# Nanobody design against a YgjP-like metallopeptidase

The target was a YgjP-like metallopeptidase domain-containing protein from Eubacteriales.

Target sequence: MLRARAKRELPARVAAYAAAMGVTPAGVRITSARTRFGSCNARNSLCFSCYLMANAQPAIDYVIVHELAHIRHKNHSAAFWAEVAKVFPDYRTRRAMLFMPALEKETM

Starting nanobody, numbered sequentially like the target: EVQLQASGGGLVQAGGSLRLSCAASRSLSDFVWMGWYRQAPGKQRELVASIWISNATSYPDSVKGRFAISRDNAENTVYLQMNSLKPEDTAVYYCNTIGYDGRQFWGQGTQVTVSS

Here is the predicted structure of the unmutated complex.
Amino acid sequence: MLRARAKRELPARVAAYAAAMGVTPAGVRITSARTRFGSCNARNSLCFSCYLMANAQPAIDYVIVHELAHIRHKNHSAAFWAEVAKVFPDYRTRRAMLFMPALEKETM
Amino acid sequence: EVQLQASGGGLVQAGGSLRLSCAASRSLSDFVWMGWYRQAPGKQRELVASIWISNATSYPDSVKGRFAISRDNAENTVYLQMNSLKPEDTAVYYCNTIGYDGRQFWGQGTQVTVSS
Repeated sequence: MLRARAKRELPARVAAYAAAMGVTPAGVRITSARTRFGSCNARNSLCFSCYLMANAQPAIDYVIVHELAHIRHKNHSAAFWAEVAKVFPDYRTRRAMLFMPALEKETM
Repeated sequence: EVQLQASGGGLVQAGGSLRLSCAASRSLSDFVWMGWYRQAPGKQRELVASIWISNATSYPDSVKGRFAISRDNAENTVYLQMNSLKPEDTAVYYCNTIGYDGRQFWGQGTQVTVSS
């Protein structure tokens, strides 16, 4: 459910924010990571955890913008946060909404 | 399909003001971003104002302090208030939107002519 939704919805949404931010990610991949919601590597390839999709849309969009801002700044400097704030001045509120859903346990 | 109708252009003397309107055929909440571009003859298209779904706005230095972008969600319309107009602001102005599916939509241009 979450993985299929992420694959269906995130690539287009990332493309929309990327176009508006004036950046070009090298690619978008969906993972099942539980340690973080997203990443951007040195080659500007983005990954997003499918568990991101359990969150409210404002928080999802914040994570998208966060990872896209890493195309310009591979750190969490003031310049990085300035890039995020250009899109979402309220990014702290959006970040506070994030949660990692509990694991669904298959009992044997 | 999205249709954008830009209007409000015209002839104005230097120092004057105009307000451009861009009426969308659907809710502005369907767009992550809207912007106004301008293109003068022989020049490249230039972004002069943008507004995000969050209401965050941005302007290049050439118009900052003189131009203001805003939107009216009830009327599905984005505005560009242009003050202290200069002859170099003469151009065709276009509105542009980006939907959450990554598709871009463009309005037809509206001519702004600023005489000295």

All structures were computed, and every statement about binding is a prediction from a modeled interface, not a measurement.

## The CDR3 and CDR2 contacts

The first trial, D101Y, replaced a CDR3 aspartate that grazed the target's Ala12. The variant ranked far lower than the starting design, which remained the parent sequence. It could not be placed reliably, perhaps because this edge of the interface accommodated a large ring poorly.

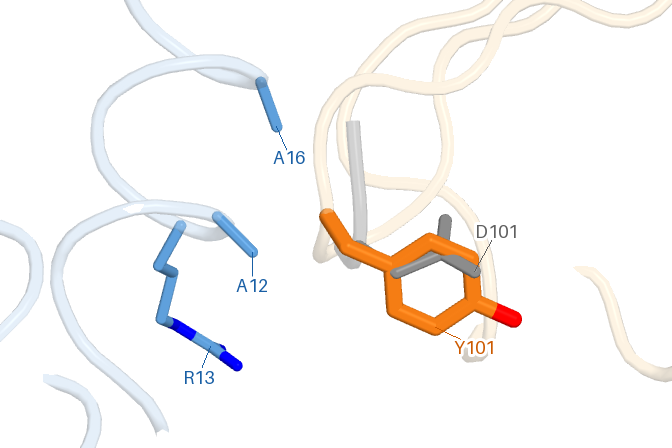
D101Y overlaid on the parent's pose near Ala12, Arg13 and Ala16, with the old side chain gray, the new one orange and target residues blue. In every panel, a dashed line is a polar contact in that particular model; a bond that most other predictions lack is treated as absent in the text.

The second trial combined S58N, Y100F and D101S. In CDR2, Ser58 had no lasting target contact; in CDR3, Tyr100 lay against the target's Arg13 and Tyr17, while Asp101 brushed Ala12. This design ranked higher and became the parent sequence. Asn58 reached the target's Lys86, Phe100 kept both contacts without the hydroxyl, and Ser101 made no persistent contact. The binder's Trp52 also gained a hydrogen bond to the Lys86 backbone. The added CDR2 contacts may have helped, but no single edit could be credited.

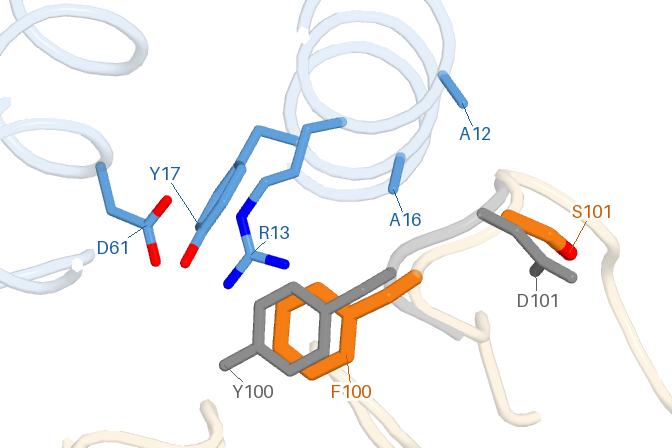
Y100F and D101S near the target's Ala12, Arg13, Ala16 and Tyr17.

Next came W52N, N58D and F100W. Trp52 of CDR2 covered the target's Tyr17, Ala20, Met21 and Val87, Asn58 met Lys86, and Phe100 met Arg13 and Tyr17. By the model, the variant was much less likely to bind, and its placement was uncertain. Putting polar asparagine on a hydrophobic patch was one plausible cause among the three edits.

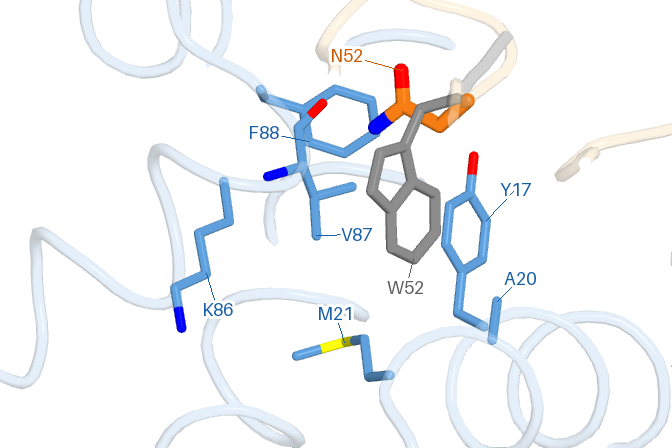
W52N overlaid on the parent's pose near target Tyr17, Ala20, Met21 and Val87.

V32T, A56S and N58Q altered CDR1's contact with target Ala16 and Tyr17, and CDR2's contacts with Pro89 and Lys86. Conservative as these edits were, the ranking fell steeply and no dependable pose emerged. Two of them brought hydroxyls to largely nonpolar contacts, where shedding water may have gone uncompensated.

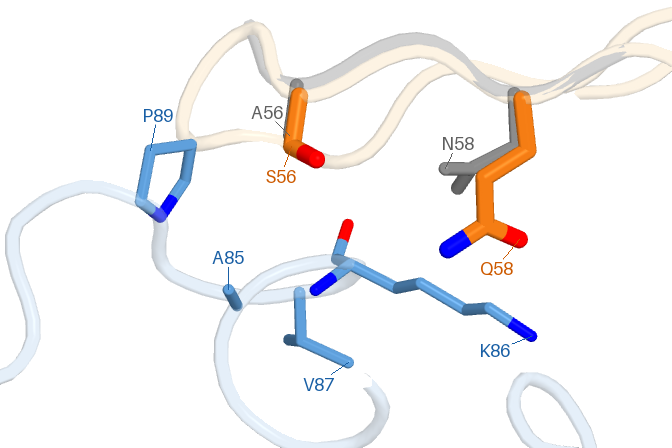
N58Q and A56S overlaid on the parent's pose near target Lys86 and Pro89.

The fifth trial joined W52F, at the hydrophobic patch, with I98Y and G102D in CDR3. Ile98 rested on the target's Ala19 and Ala20, and Gly102 skimmed Ala15 and Ala16. The combination ranked far below the parent sequence, without a clear binding arrangement. Extra bulk and charge against these helical alanines could have been responsible, though the effects were inseparable.

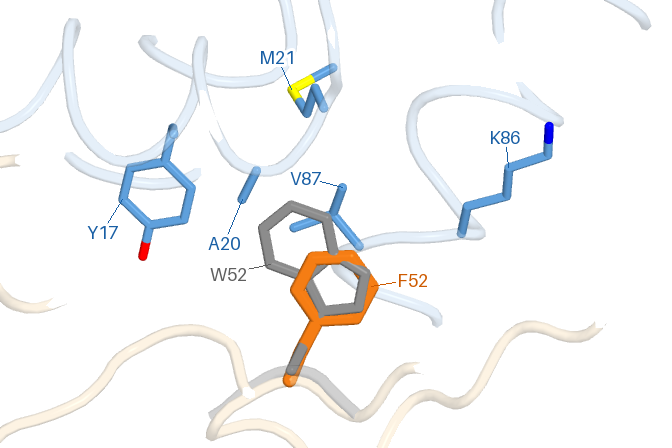
W52F overlaid on the parent's pose near target Tyr17, Ala20, Met21 and Val87.

W52I, S101F and G102S changed the same tryptophan and glycine, plus a serine with no regular target contact. The model judged binding far less likely and did not settle on a pose. Losing the flat ring at 52 was a possible cause, as was adding one at 101, where tyrosine had fared badly.

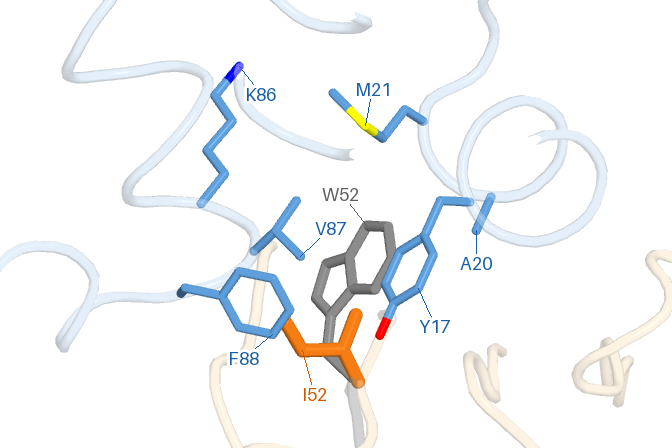
W52I overlaid on the parent's pose near target Tyr17, Ala20, Met21 and Val87.

## The alanine-rich helix face

G102E alone replaced the glycine lying beside the target's Ala15 and Ala16. It ranked much lower. Glu102 did make contact with Ala15, but an alanine methyl offers a carboxylate no partner, so the long, charged side chain probably cost more than it contributed.

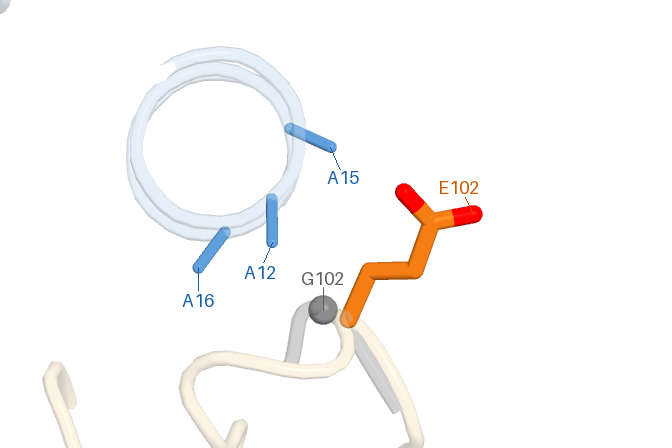
G102E near the target's Ala12, Ala15 and Ala16.

In CDR1, W33L exchanged a tryptophan that leaned on the target's Ala20. Predicted binding became much less likely, and the complex was poorly defined. That lone contact hardly explained so large a loss; the indole may also have supported the binder's neighboring loops.

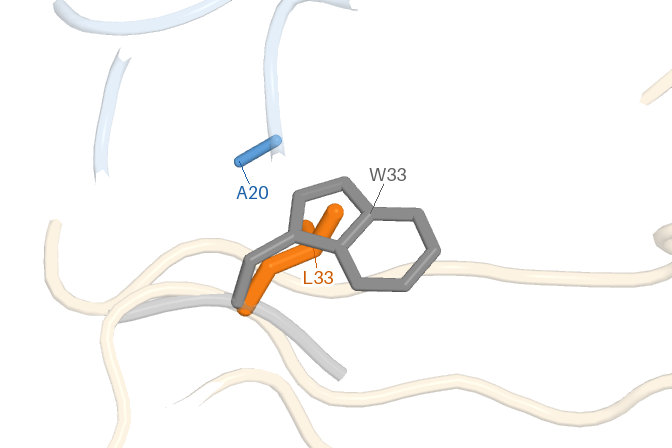
W33L beside the target's Ala20.

The ninth trial made three CDR3 edits: I98T, S101A and G102Y. Ile98 covered target Ala19 and Ala20, Ser101 had no consistent contact, and Gly102 just reached Ala15 and Ala16. The result ranked far lower, with no trustworthy placement. Threonine offered less nonpolar surface, and tyrosine may have crowded the helix.

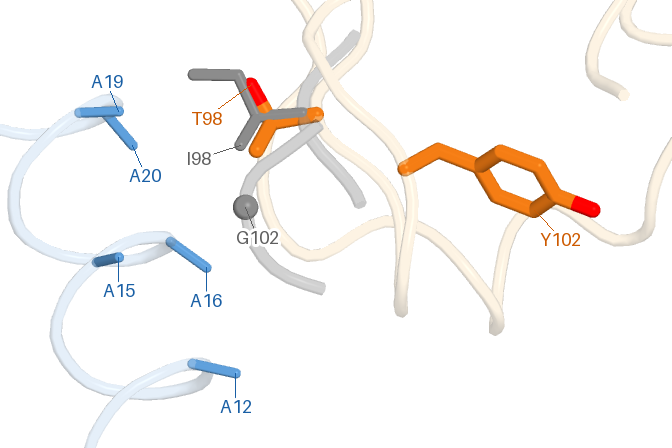
I98T and G102Y overlaid on the parent's pose near target Ala15, Ala16, Ala19 and Ala20.

W52H, F100Y and S101I followed, changing the ring over the target's Ala20 and Val87, the ring against Arg13 and Tyr17, and the uninvolved serine. This variant was much less likely to bind, by the model, and lacked a reliable pose. Because Tyr100 had made its contacts in the starting design, suspicion fell more on the polar histidine or the bulkier residue at 101.

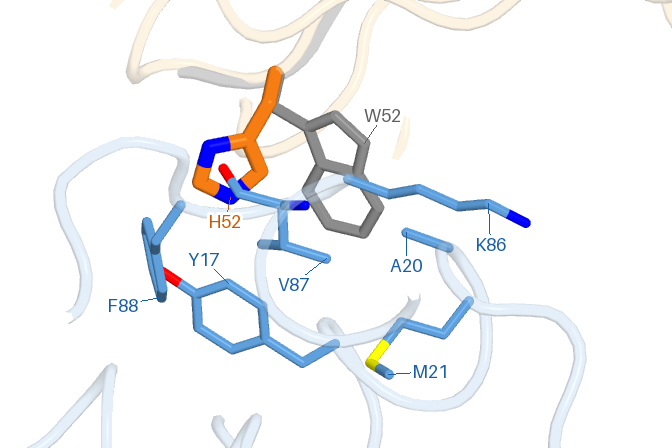
W52H overlaid on the parent's pose near target Tyr17, Ala20, Met21 and Val87.

## The surface around Val87 and Pro89

A56Y enlarged the CDR2 alanine that sat against the target's Pro89. The ranking dropped sharply, and the binder's position became uncertain. Aromatic rings often stack well on proline, but here there was probably room for little more than a methyl group.

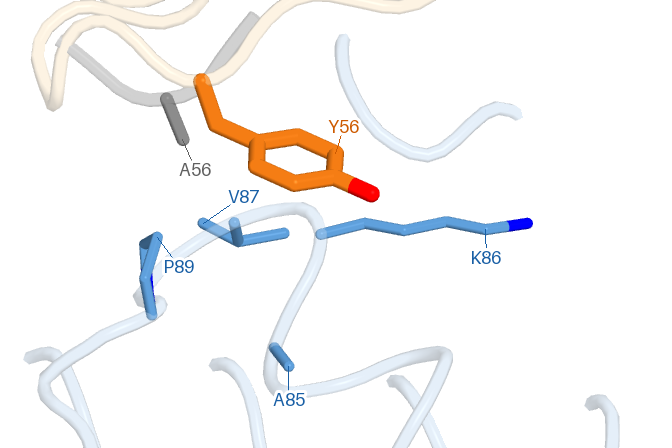
A56Y near the target's Ala85, Lys86, Val87 and Pro89.

S54V replaced a CDR2 serine that hydrogen-bonded to the target's Val87 backbone and touched Phe88. By the model, this edit made binding far less likely, leaving no convincing pose. Valine has no hydroxyl and is branched, so it plausibly lost the bond and crowded the loop.

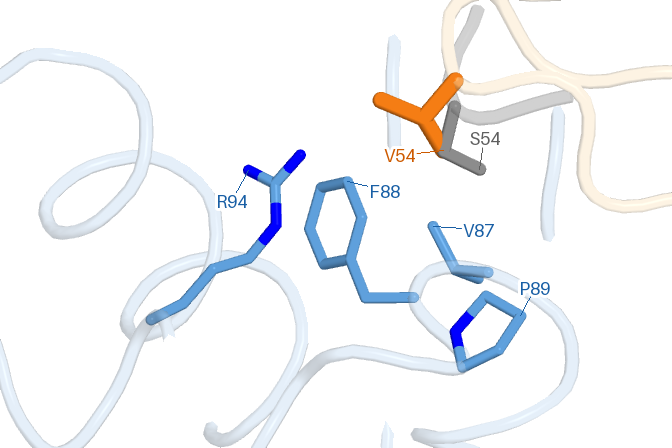
S54V near the target's Val87, Phe88, Pro89 and Arg94.

W52L, tested singly, changed the residue spanning the target's Tyr17, Ala20, Met21 and Val87 and bonding to the Lys86 backbone. It ranked far beneath the parent sequence and could not be positioned with confidence. Hydrophobicity alone seemed insufficient: leucine lacks the flat face of an aromatic ring.

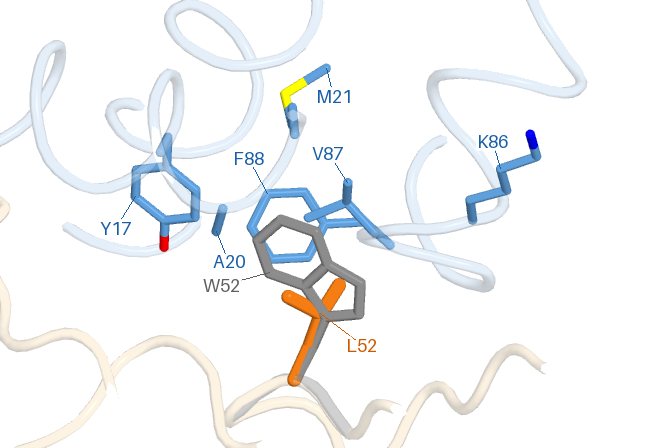
W52L overlaid on the parent's pose near target Tyr17, Ala20, Met21 and Val87.

## Packing along the helix and the adjoining loop

I98W substituted the isoleucine lying over the target's Ala19 and Ala20. The predicted chance of binding fell greatly, and no well-defined complex formed. An indole was probably too large for the space against the helix, consistent with the earlier variant containing Tyr98.

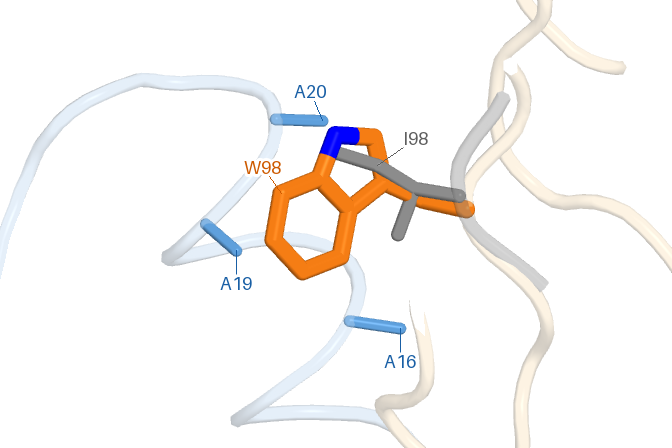
I98W near the target's Ala16, Ala19 and Ala20.

G102A added a methyl group where glycine had only lightly touched the target's Ala15 and Ala16. The design ranked higher and was carried forward as the parent sequence. Ala102 now fitted against both alanines. It likely filled a small nonpolar gap without the length or charge of glutamate, and may also have stiffened CDR3.

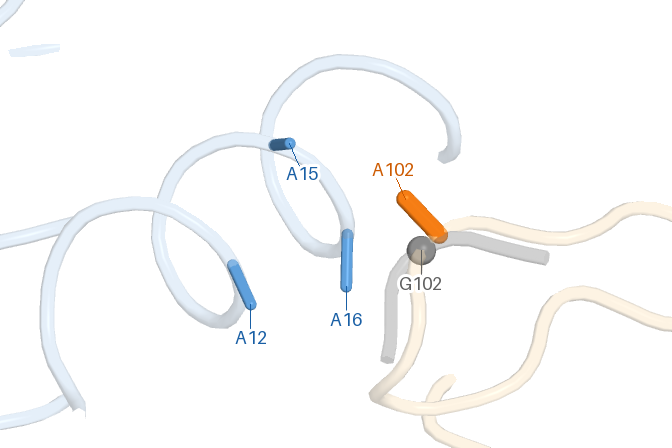
G102A near the target's Ala12, Ala15 and Ala16.

A56L returned to the alanine facing the target's Pro89. Binding was much less likely, by the model, and the pose was unresolved. Since nonpolar leucine fared as poorly as tyrosine, size was the probable obstacle.

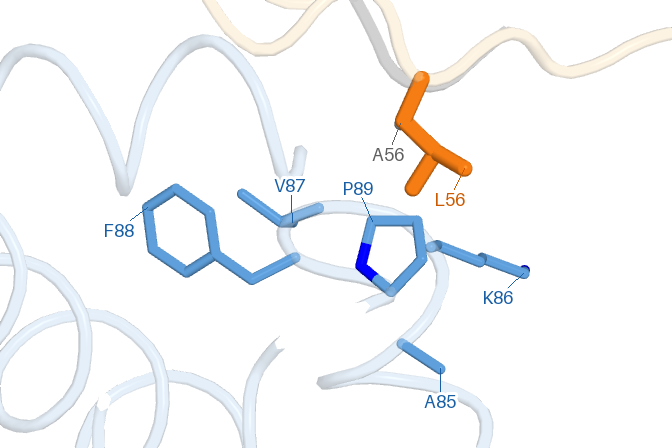
A56L overlaid on the parent's pose near target Lys86, Val87 and Pro89.

N58I, I98E and G99L came together. Asn58 by then only grazed the target's Lys86, Ile98 lay on Ala19 and Ala20, and Gly99 of CDR3 brushed Ala16. The variant ranked far lower and had no credible placement. Charge against the alanines, crowding at 99 or loss of the amide at 58 could each have contributed.

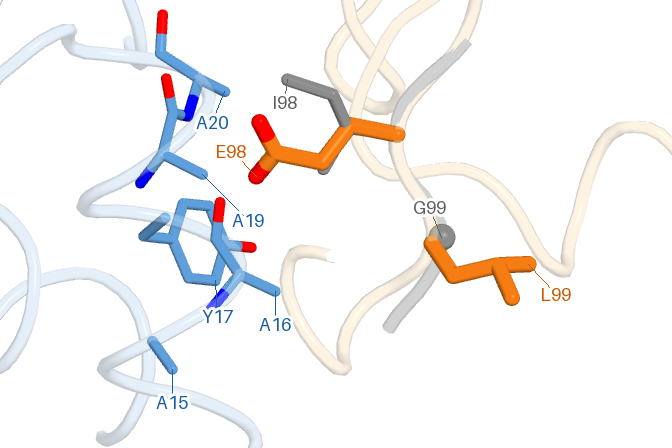
I98E and G99L overlaid on the parent's pose near target Ala16, Ala19 and Ala20.

W52F was then tried alone, replacing the tryptophan that contacted target Tyr17, Ala20, Met21 and Val87 and hydrogen-bonded to the Lys86 backbone. The model found this design more likely to bind, and it became the parent sequence. Phe52 nestled against Ala20, Lys86 and Val87, giving up Tyr17, Met21 and the hydrogen bond, while the binder's Asn58 gained a bond to the Lys86 backbone. The smaller ring may have preserved aromatic packing while letting Asn58 approach. The fifth trial's loss therefore probably arose from I98Y or G102D, although that variant also lacked Ala102.

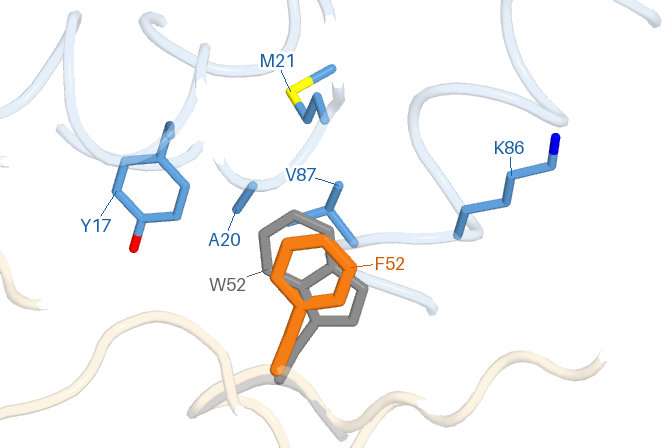
W52F near the target's Tyr17, Ala20, Met21, Lys86 and Val87.

## What the target asks of a binder

The best design carried W52F, S58N, Y100F, D101S and G102A. It ranked far higher than the starting nanobody, with a confidently predicted interface.

Final sequence: EVQLQASGGGLVQAGGSLRLSCAASRSLSDFVWMGWYRQAPGKQRELVASIFISNATNYPDSVKGRFAISRDNAENTVYLQMNSLKPEDTAVYYCNTIGFSARQFWGQGTQVTVSS

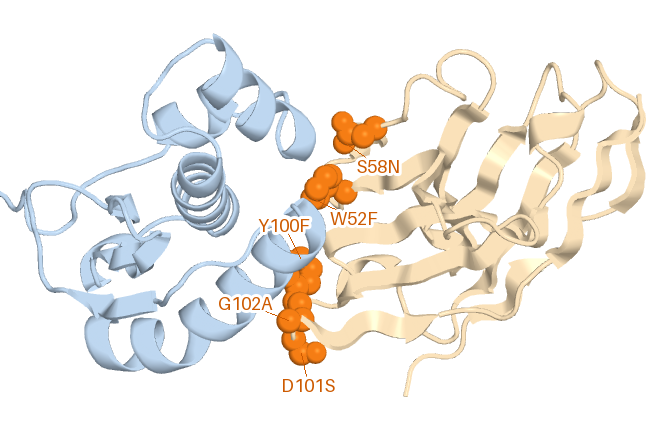
The final complex, with the target pale blue, the binder pale orange and side chains that differ from the start as orange spheres.

The predictions favored closely fitted nonpolar groups along the target's helix. The binder's Val32 met Ala16 and Tyr17, Trp33 met Ala20, Ile98 met Ala19 and Ala20, Phe100 met Arg13 and Tyr17, and Ala102 met Ala15 and Ala16. Position 52 favored a hydrophobic aromatic ring, preferably phenylalanine, between the target's Ala20 and Val87. Nearby, the binder's small polar Ser54 and Asn58 supplied hydrogen bonds to the backbones of Val87 and Lys86, respectively, and Ala56 suited the close approach to Pro89.

The model disfavored bulk at binder positions 56 and 101, tryptophan at 98, glutamate at 102, valine at 54, and leucine in place of the rings at 33 and 52. Warnings about polar residues at 32, 52, 56 and 98 were less certain, since they came only from combined edits.